# Reading a nanobody interface on a 2Fe-2S ferredoxin

A phenylalanine on a β-strand is the landmark of this site on the target, a 2Fe-2S ferredoxin from Zoogloeaceae. The binder is a 114-residue nanobody. Every structure here is predicted, and each effect comes from a computed rating of the interface, with nothing measured.

Target: MAKPEKHVFVCSHIHPPELGRPSCGACGGKDVAGAFYQQLKERELLGRFAITRTGCLGACSAGPVALVYPEGLMYGKLKPEDVATIIDEHLLGNQPVERLKVSAEVWG

Starting nanobody: QVQLQESGGGLVQAGGSLRLSCAASGSDIEHIPAGWYRQAPGKQREFVAISHGGITLYAGSVKGRFTISRDNAKNTVYLQMNSLEPEDTAVYYCNVEDFEGDYWGQGTQVTVSA

This is the structural model for those sequences.
């Protein structure tokens, strides 16, 4: 399998019922990750782009967050409706969605 | 259907090192996310590291001390743990997951003594 052109990692902490503090998954990260996967699959883009769920990266207060490689750029406060914009503008159009980027203090 | 077997756990003094191995069978895991989680007594299972597509990500508490790697010829995932601390004491679990399947090993105990 060839390397994807871009790779999206979404913090969506997927475990048995969580005890204690909310995670990215508890704040909608699971829904965001699902939206990426479903839309990439529907548009037959899973060969060009990859989507992976990951655990807490230390930025859950800005969550739901997603990292996009190779840029190493992080988006935050994501909602499922943001996914199409990221796919179209960033993944396909190579134009980061600036309004969704977390501050450098969160991910610099 | 993937089966995962962890090994390499044990007792080690603080400051020491261990390498955990996770051997997969049943399917090739080269192109699937693989990672490590841990659970200390009385605590929730927590993320440690993930590897997918040549990219590795770490929990903040282990970044710089732990390294996840793969040997695709052996269908195996590793966790190199350096500068171990008593708070790293836990059962460590290997995980292989994507949107199509989610597989866990039975865990290996790591105990770090002062």
């Amino acid at each position: 399998m060839a390397k994807p052109e871009k790779h999206v990692f979404v913090c969506s902490h997927i475990h048995p019922p969580e005890l204690g503090r909310p995670s990215c998954g508890a704040c909608g990260g699971k829904d965001v990750a699902g939206a990426f996967y479903q839309q990439l699959k529907e548009r037959e883009l899973l060969g060009r782009f990859a989507i992976t769920r990951t655990g807490c990266l230390g930025a859950c207060s800005a969550g739901p967050v997603a990292l996009v490689y190779p840029e190493g750029l992080m988006y935050g406060k994501l909602k499922p409706e943001d996914v199409a914009t990221i796919i179209d503008e960033h993944l396909l159009g190579n134009q980061p969605v600036e309004r969704l980027k977390v501050s450098a203090e969160v991910w610099g | 259907q993937v089966q995962l077997q962890e090994s390499g756990g044990g007792l080690v003094q603080a400051g020491g090192s261990l390498r955990l191995s996770c051997a997969a069978s049943g399917s090739d895991i080269e192109h699937i996310p693989a990672g490590w989680y841990r659970q200390a007594p009385g605590k929730q299972r927590e993320f440690v590291a993930i590897s997918h597509g040549g990219i590795t990500l770490y929990a903040g508490s282990v970044k710089g001390r732990f390294t996840i790697s793969r040997d695709n010829a052996k269908n195996t995932v590793y966790l190199q743990m350096n500068s171990l601390e008593p708070e790293d004491t836990a059962v460590y679990y290997c995980n292989v997951e994507d949107f199509e399947g989610d597989y866990w090993g039975q865990g290996t105990q790591v105990t770090v003594s002062a």

Numbering runs sequentially along each chain, without an antibody scheme. Edits are always in the binder, and each variant is compared with the baseline, the best design so far.

## 1. His52→Asn

Q: Binder His52, in CDR2, hydrogen-bonds to target His7 and Thr52 and lies against both, as well as Phe9. Is the nanobody predicted to be a worse binder after His52→Asn?

A: Yes, far worse. The variant has no reliable modelled pose. Asparagine can form hydrogen bonds, but probably cannot replace the ring's fit against these strand residues.

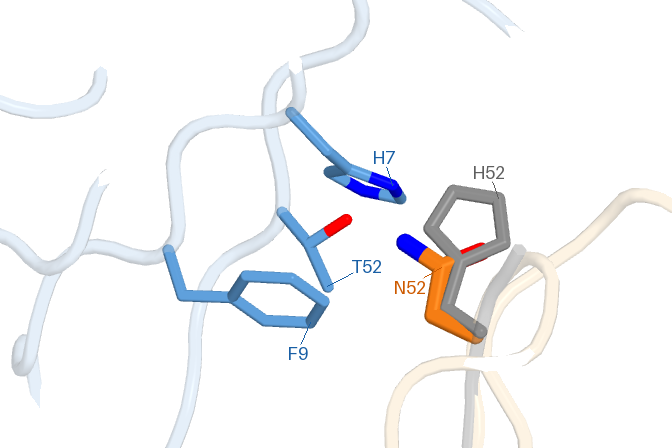
His52→Asn overlaid on the earlier pose near target His7, Phe9 and Thr52, with the old side chain gray, the new one orange and target residues blue. These views use one predicted model apiece and draw its polar contacts as dashes; the text follows the consensus of the predictions, so the two can differ.

## 2. Leu57→Arg

Q: Binder Leu57, in CDR2, nestles among target Phe9, Leu57, Leu67 and Tyr69. Is the Leu57→Arg variant predicted to bind more tightly than the baseline?

A: No; predicted binding is much weaker. No convincing complex forms. A long, charged side chain likely suits this hydrophobic patch poorly.

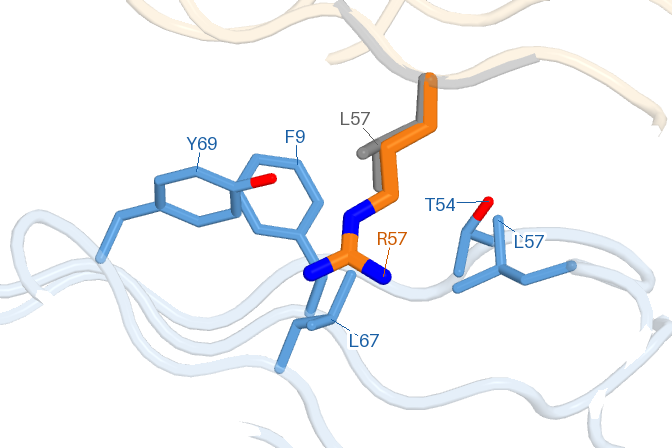
Leu57→Arg overlaid on the earlier pose, with target Phe9, Leu57, Leu67 and Tyr69.

## 3. Phe99→Tyr

Q: Binder Phe99, in CDR3, contacts target Ala33, Tyr37, Ile51 and Arg53. Before I order Phe99→Tyr, is it expected to hurt binding?

A: Yes, predicted binding suffers. Tyrosine keeps only target Tyr37. The recess between helix and strand seems to fit phenylalanine closely, with no room for a hydroxyl.

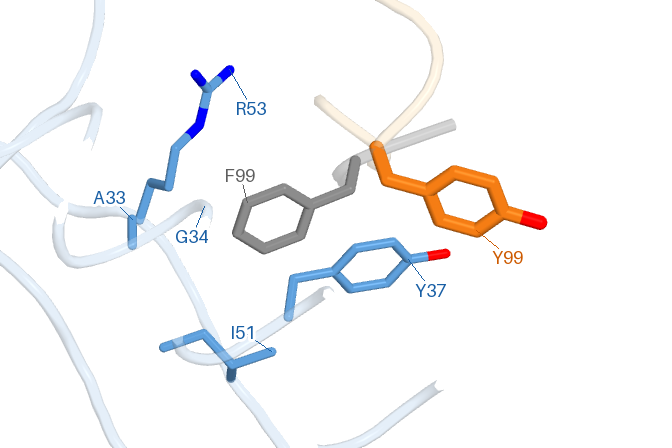
Phe99→Tyr with target Ala33, Tyr37, Ile51 and Arg53.

## 4. Ala34→Gly + Asp102→Glu

Q: Neither binder Ala34 in CDR1 nor Asp102 in CDR3 has a steady target contact. Is predicted binding diminished in the Ala34→Gly + Asp102→Glu variant?

A: No; it is enhanced, and both edits enter the baseline. Gly34 makes no steady contact, Glu102 grazes target Ile14, His15 and Pro16, and binder Trp104 now meets target Pro16. A closer approach to this loop may help, but neither edit can be credited alone.

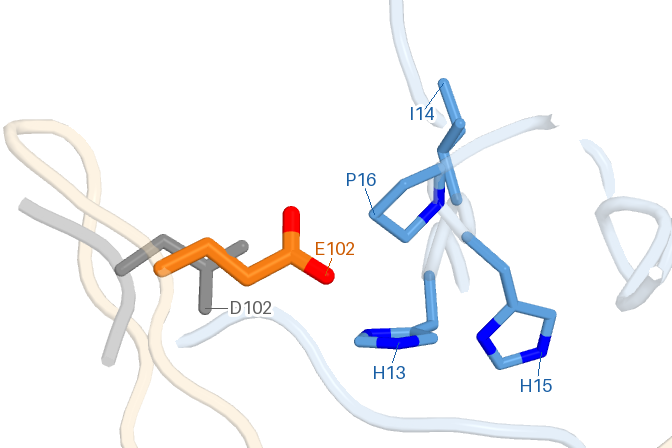
Asp102→Glu with target His13, Ile14, His15 and Pro16.

## 5. Gly53→Tyr

Q: Binder Gly53, in CDR2, only brushes target His7. Is the nanobody predicted to be a worse binder after Gly53→Tyr?

A: No, it is predicted to bind better, and Tyr53 is kept. The ring rests against target Pro4, His7 and Ala50, probably covering surface that glycine leaves bare.

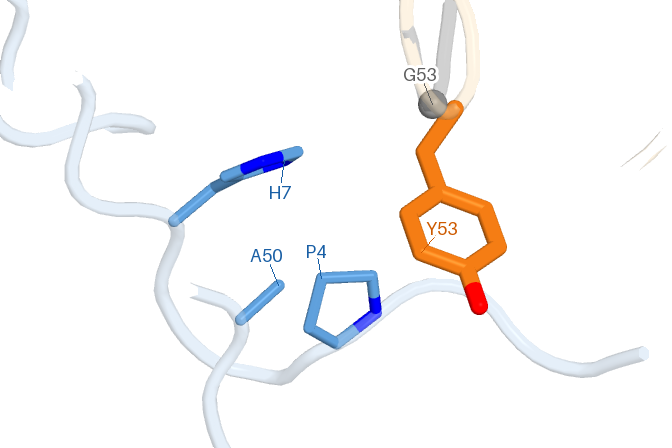
Gly53→Tyr with target Pro4, His7 and Ala50.

## 6. Glu97→Tyr

Q: Binder Glu97, in CDR3, forms a salt bridge with target Arg53 and touches Ile14. Is the Glu97→Tyr variant expected to bind more tightly?

A: No; predicted binding is much weaker. Tyrosine touches both residues but cannot form the salt bridge, and binder Leu57 loses target Thr54. The lost charge pairing and added bulk are both plausible causes.

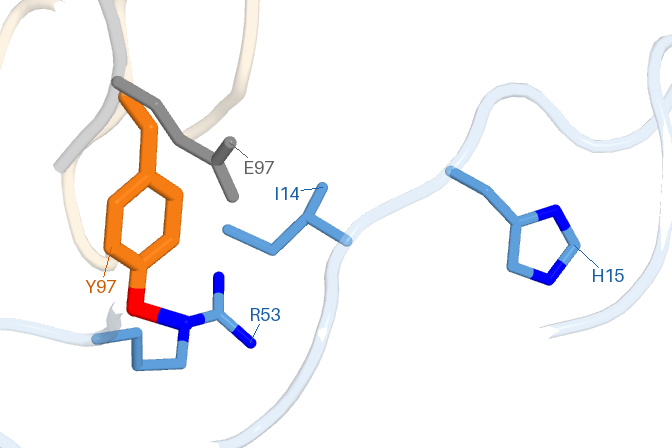
Glu97→Tyr with target Ile14, His15 and Arg53.

## 7. Tyr58→Phe

Q: Binder Tyr58, in CDR2, skims target Leu57. Before I order Tyr58→Phe, is it expected to hurt binding?

A: No, it is predicted to be essentially neutral, and the baseline stands. Phenylalanine skims target Cys56 and Leu57. Binder Gln44 gains target Pro16, while binder Glu97 and Trp104 lose target Ile14 and His15, respectively. The hydroxyl appears dispensable.

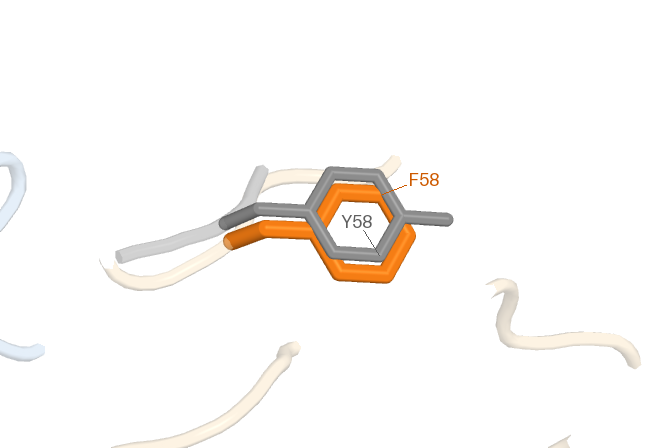
Tyr58→Phe, with no target residue close enough to draw.

## 8. Leu57→Gln

Q: Binder Leu57 now contacts target Thr54 along with Phe9, Leu57, Leu67 and Tyr69. Is predicted binding diminished in the Leu57→Gln variant?

A: Yes, greatly. The model finds no dependable pose. Glutamine is uncharged and near leucine in size, which suggests that even a polar amide is unwelcome here.

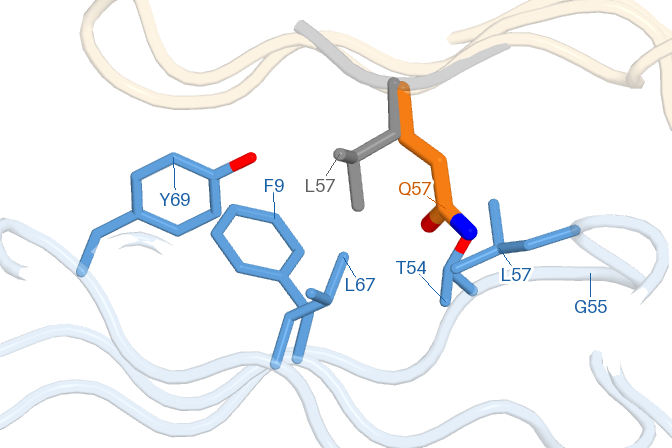
Leu57→Gln overlaid on the earlier pose, with target Phe9, Thr54, Leu57, Leu67 and Tyr69.

## 9. His52→Glu

Q: Binder His52 still lies against target His7, Phe9 and Thr52, hydrogen-bonding to His7 and Thr52. Is the nanobody predicted to be a worse binder after His52→Glu?

A: Yes, far worse. Its placement on the target becomes uncertain. Like asparagine, glutamate offers polar atoms without a ring, and burying its charge beside target Phe9 may add a penalty.

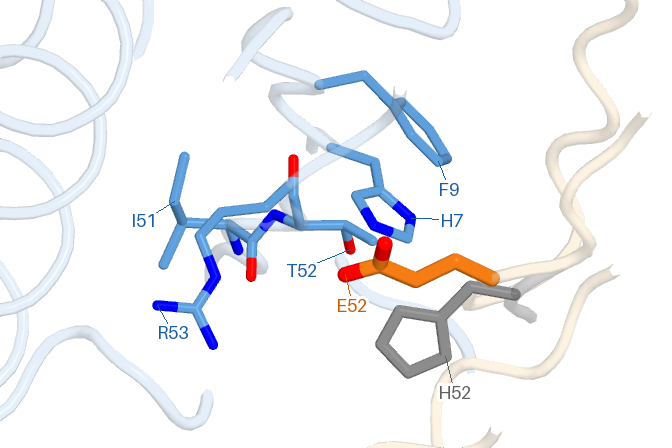
His52→Glu overlaid on the earlier pose, with target His7, Phe9 and Thr52.

## 10. His52→Ser + Ile55→Met

Q: In CDR2, binder His52 contacts target His7, Phe9 and Thr52, while Ile55 contacts His7, Phe9 and Tyr69. Is the His52→Ser + Ile55→Met variant predicted to bind more tightly?

A: No; predicted binding is much weaker. Methionine keeps isoleucine's partners, but serine retains only target Thr52, hydrogen bond included. Binder Ile50 and Leu57 lose target Thr54, and binder Glu97 loses target Ile14. The missing ring fits the earlier His52 results, although methionine may contribute.

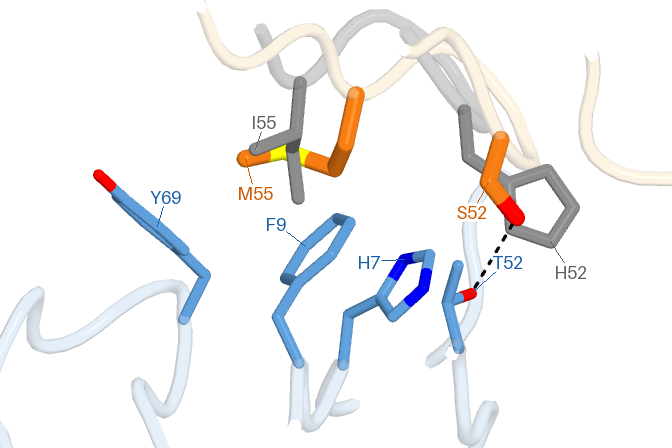
His52→Ser + Ile55→Met with target His7, Phe9, Thr52 and Tyr69.

## 11. Pro33→Ala

Q: Binder Pro33, in CDR1, sits against target Thr52. Before I order Pro33→Ala, is it expected to hurt binding?

A: No, it is predicted to help, and Ala33 joins the baseline. Alanine only grazes target Thr52. Binder His52 loses its hydrogen bond to target His7, and binder Glu97 and Trp104 lose target Ile14 and His15. These contacts do not explain the gain; removing proline may let the loop settle differently.

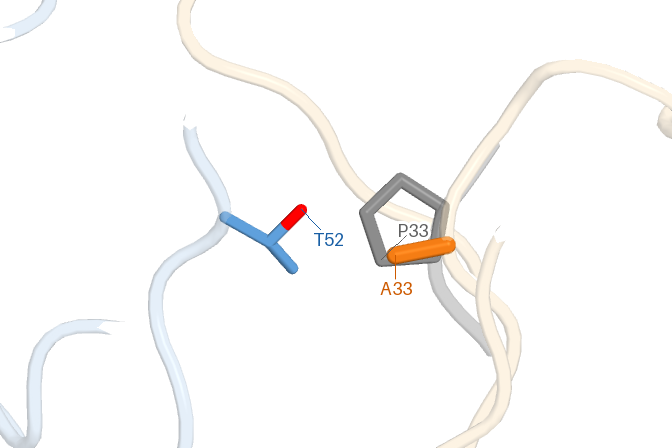
Pro33→Ala with target Thr52.

## 12. Leu57→Phe

Q: Binder Leu57 is surrounded by target Phe9, Thr54, Leu57, Leu67 and Tyr69. Is predicted binding diminished in the Leu57→Phe variant?

A: Yes, greatly. Phenylalanine keeps these partners except Thr54, and binder Tyr53 loses target Ala50. Hydrophobicity alone seems insufficient: the larger, flat ring may push CDR2 out of place.

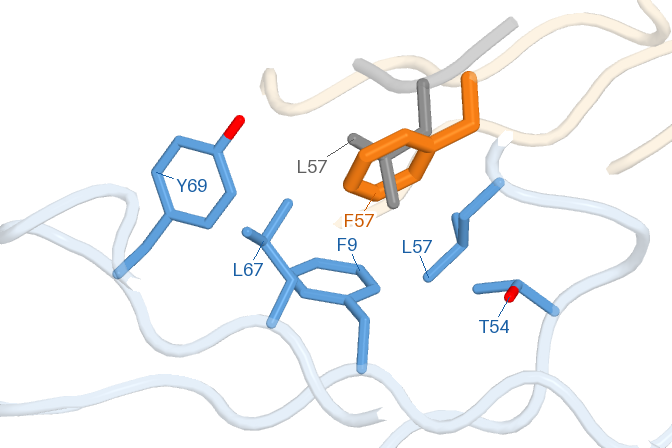
Leu57→Phe with target Phe9, Thr54, Leu57, Leu67 and Tyr69.

## 13. Phe99→Val

Q: Binder Phe99 reaches target Ala33, Tyr37, Ile51 and Arg53. Is the nanobody predicted to be a worse binder after Phe99→Val?

A: Yes, far worse. Valine touches only target Tyr37, and binder Asp98 loses its backbone hydrogen bond to target Arg53. Valine is probably too short for the recess, which, given the tyrosine result, seems to need a close fit.

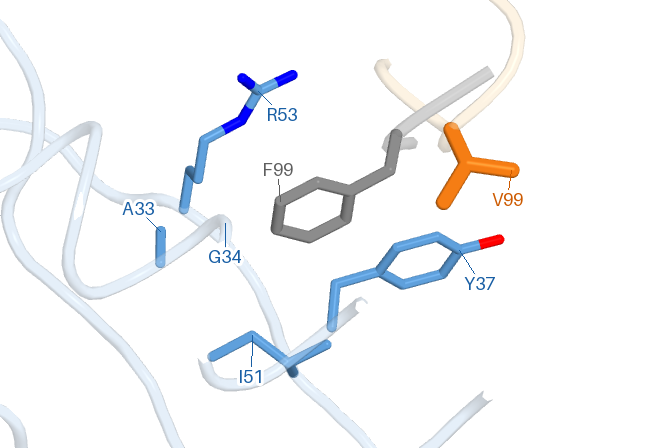
Phe99→Val with target Ala33, Tyr37, Ile51 and Arg53.

## 14. Ala33→Val + Tyr58→Met

Q: Binder Ala33 lightly touches target Thr52, and binder Tyr58 skims target Cys56 and Leu57. Is the Ala33→Val + Tyr58→Met variant expected to bind more tightly?

A: No; predicted binding is much weaker, with no trustworthy pose. Branched valine may crowd target Thr52, or the ring at binder position 58 may support CDR2. This variant cannot separate the two.

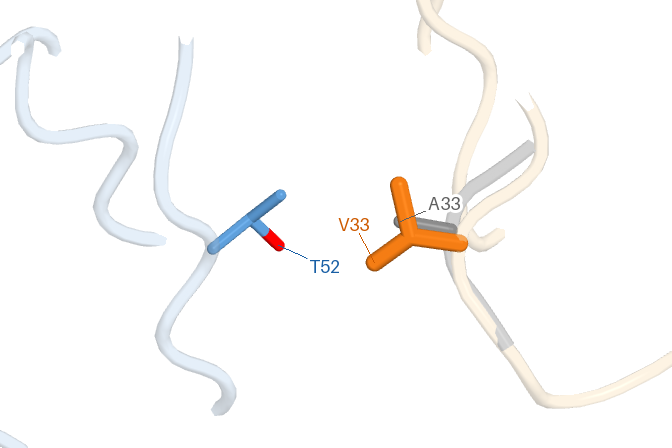
Ala33→Val with target Thr52.

## 15. Tyr53→Pro

Q: Binder Tyr53 covers target Pro4, His7 and Ala50. Before I order Tyr53→Pro, is it expected to hurt binding?

A: Yes, predicted binding suffers badly, and the model cannot place the nanobody reliably. The earlier glycine design docks without an aromatic ring here, so proline probably also distorts the CDR2 backbone.

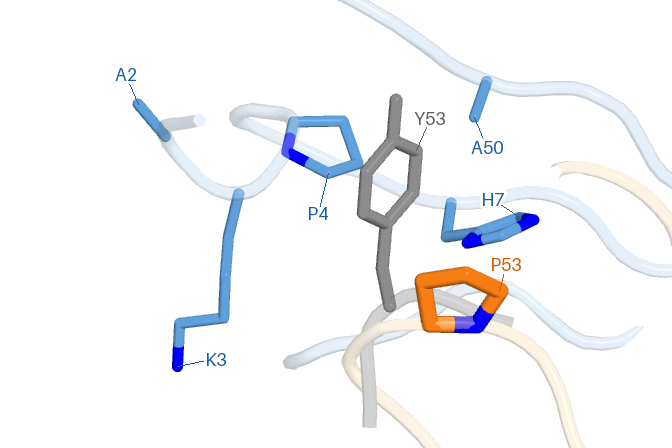
Tyr53→Pro overlaid on the earlier pose, with target Pro4, His7 and Ala50.

## 16. Tyr53→Ser + Tyr58→Gln

Q: Binder Tyr53 rests against target Pro4, His7 and Ala50, while Tyr58 skims target Cys56 and Leu57. Is predicted binding diminished in the Tyr53→Ser + Tyr58→Gln variant?

A: Yes, diminished. Serine only brushes target Lys3, Pro4 and His7, and glutamine only target Leu57, although binder Tyr37 gains target Ile14. Losing the ring at position 53 plausibly undoes its earlier benefit, but glutamine may share the cost.

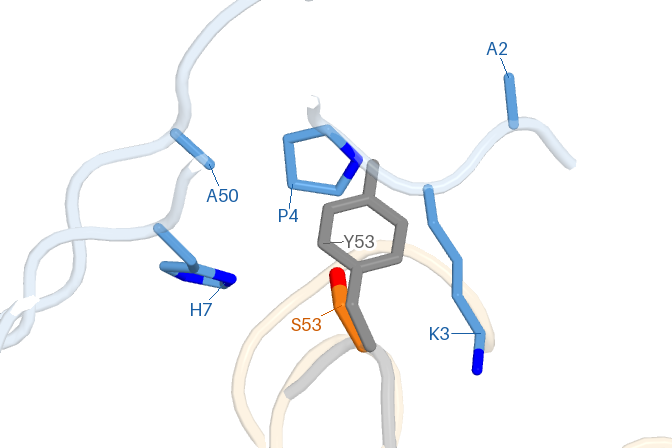
Tyr53→Ser with target Lys3, Pro4, His7 and Ala50.

## 17. Ala33→Thr + Ile55→Trp

Q: Binder Ala33 grazes target Thr52, and binder Ile55 lies against target His7, Phe9 and Tyr69. Is the nanobody predicted to be a worse binder after Ala33→Thr + Ile55→Trp?

A: Yes, far worse. No credible pose emerges. Tryptophan may be too bulky, and threonine is branched like the valine tried at position 33. Either could be responsible.

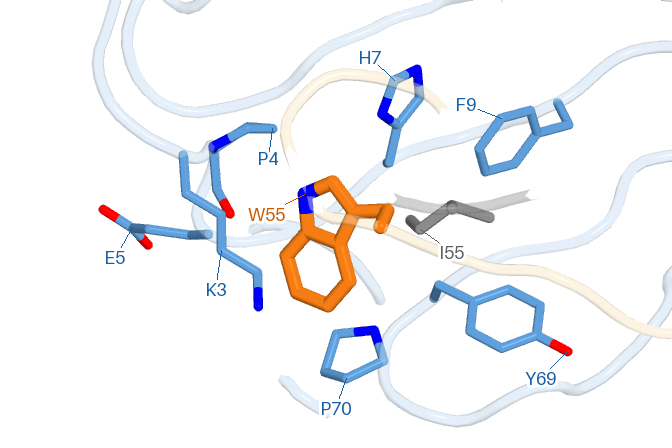
Ile55→Trp with target His7, Phe9 and Tyr69 among its neighbors.

## 18. Gly101→Asn

Q: Binder Gly101, in CDR3, has no steady target contact. Is the Gly101→Asn variant predicted to bind more tightly?

A: No, predicted binding is essentially unchanged, and the edit is not kept. Asparagine makes no steady contact either, though binder Tyr53 gains target Lys3. This position seems to lie outside the interface.

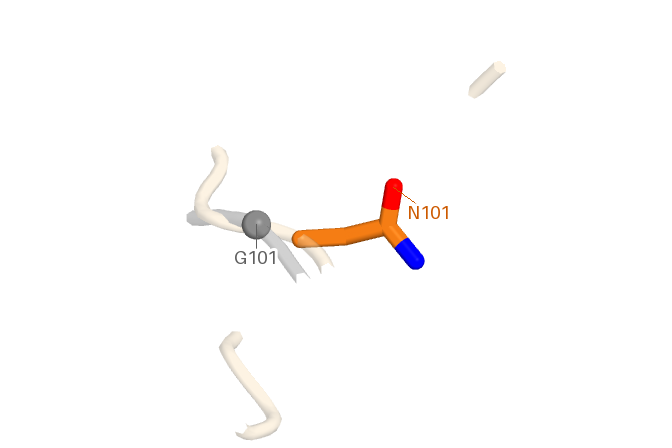
Gly101→Asn, with no target residue close enough to draw.

## The best design and what the target wants

Variant 11 is the best overall, carrying Pro33→Ala + Ala34→Gly + Gly53→Tyr + Asp102→Glu. It is predicted to bind far better than the starting nanobody, with a confidently modelled interface.

Final nanobody: QVQLQESGGGLVQAGGSLRLSCAASGSDIEHIAGGWYRQAPGKQREFVAISHYGITLYAGSVKGRFTISRDNAKNTVYLQMNSLEPEDTAVYYCNVEDFEGEYWGQGTQVTVSA

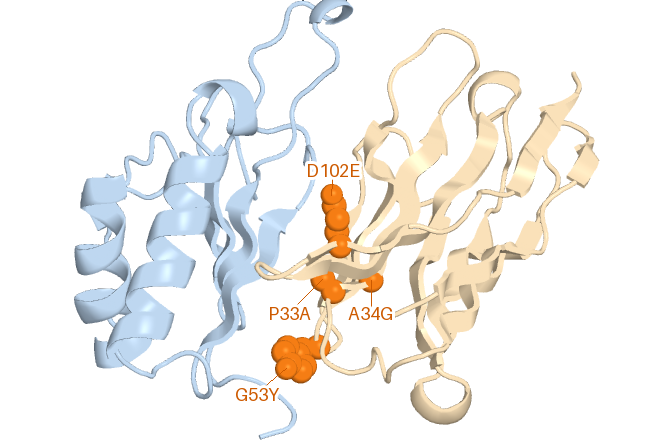
The final complex, with the target pale blue, the binder pale orange and side chains that differ from the start as orange spheres.

The predictions favor a closely fitted CDR2 over the target's strands. Binder His52 supplies a ring against target His7 and Phe9, plus a hydrogen bond to Thr52. Binder Leu57 suits the hydrophobic patch of target Phe9, Leu57, Leu67 and Tyr69, and binder Tyr53 extends coverage to target Pro4 and Ala50. Binder Ile55 adds nonpolar contact, though it is never edited alone.

In CDR3, the predictions favor phenylalanine at 99, between target Tyr37 and Ile51. It is flanked by hydrogen bonds from the binder's Asp98 backbone to target Arg53 and from binder Glu100 to target Tyr37. Glutamate is preferred to tyrosine at binder position 97, although its salt bridge is not among the final modelled contacts. Alanine is favored at binder position 33, while asparagine at 101 and phenylalanine at 58 are tolerated.

In the binder, the predictions argue against polar, charged or bulkier residues at 57, losing the ring at 52, proline at 53, and adding to or shrinking phenylalanine at 99. Branched residues at 33 and tryptophan at 55 are suspect, but only on the evidence of paired edits.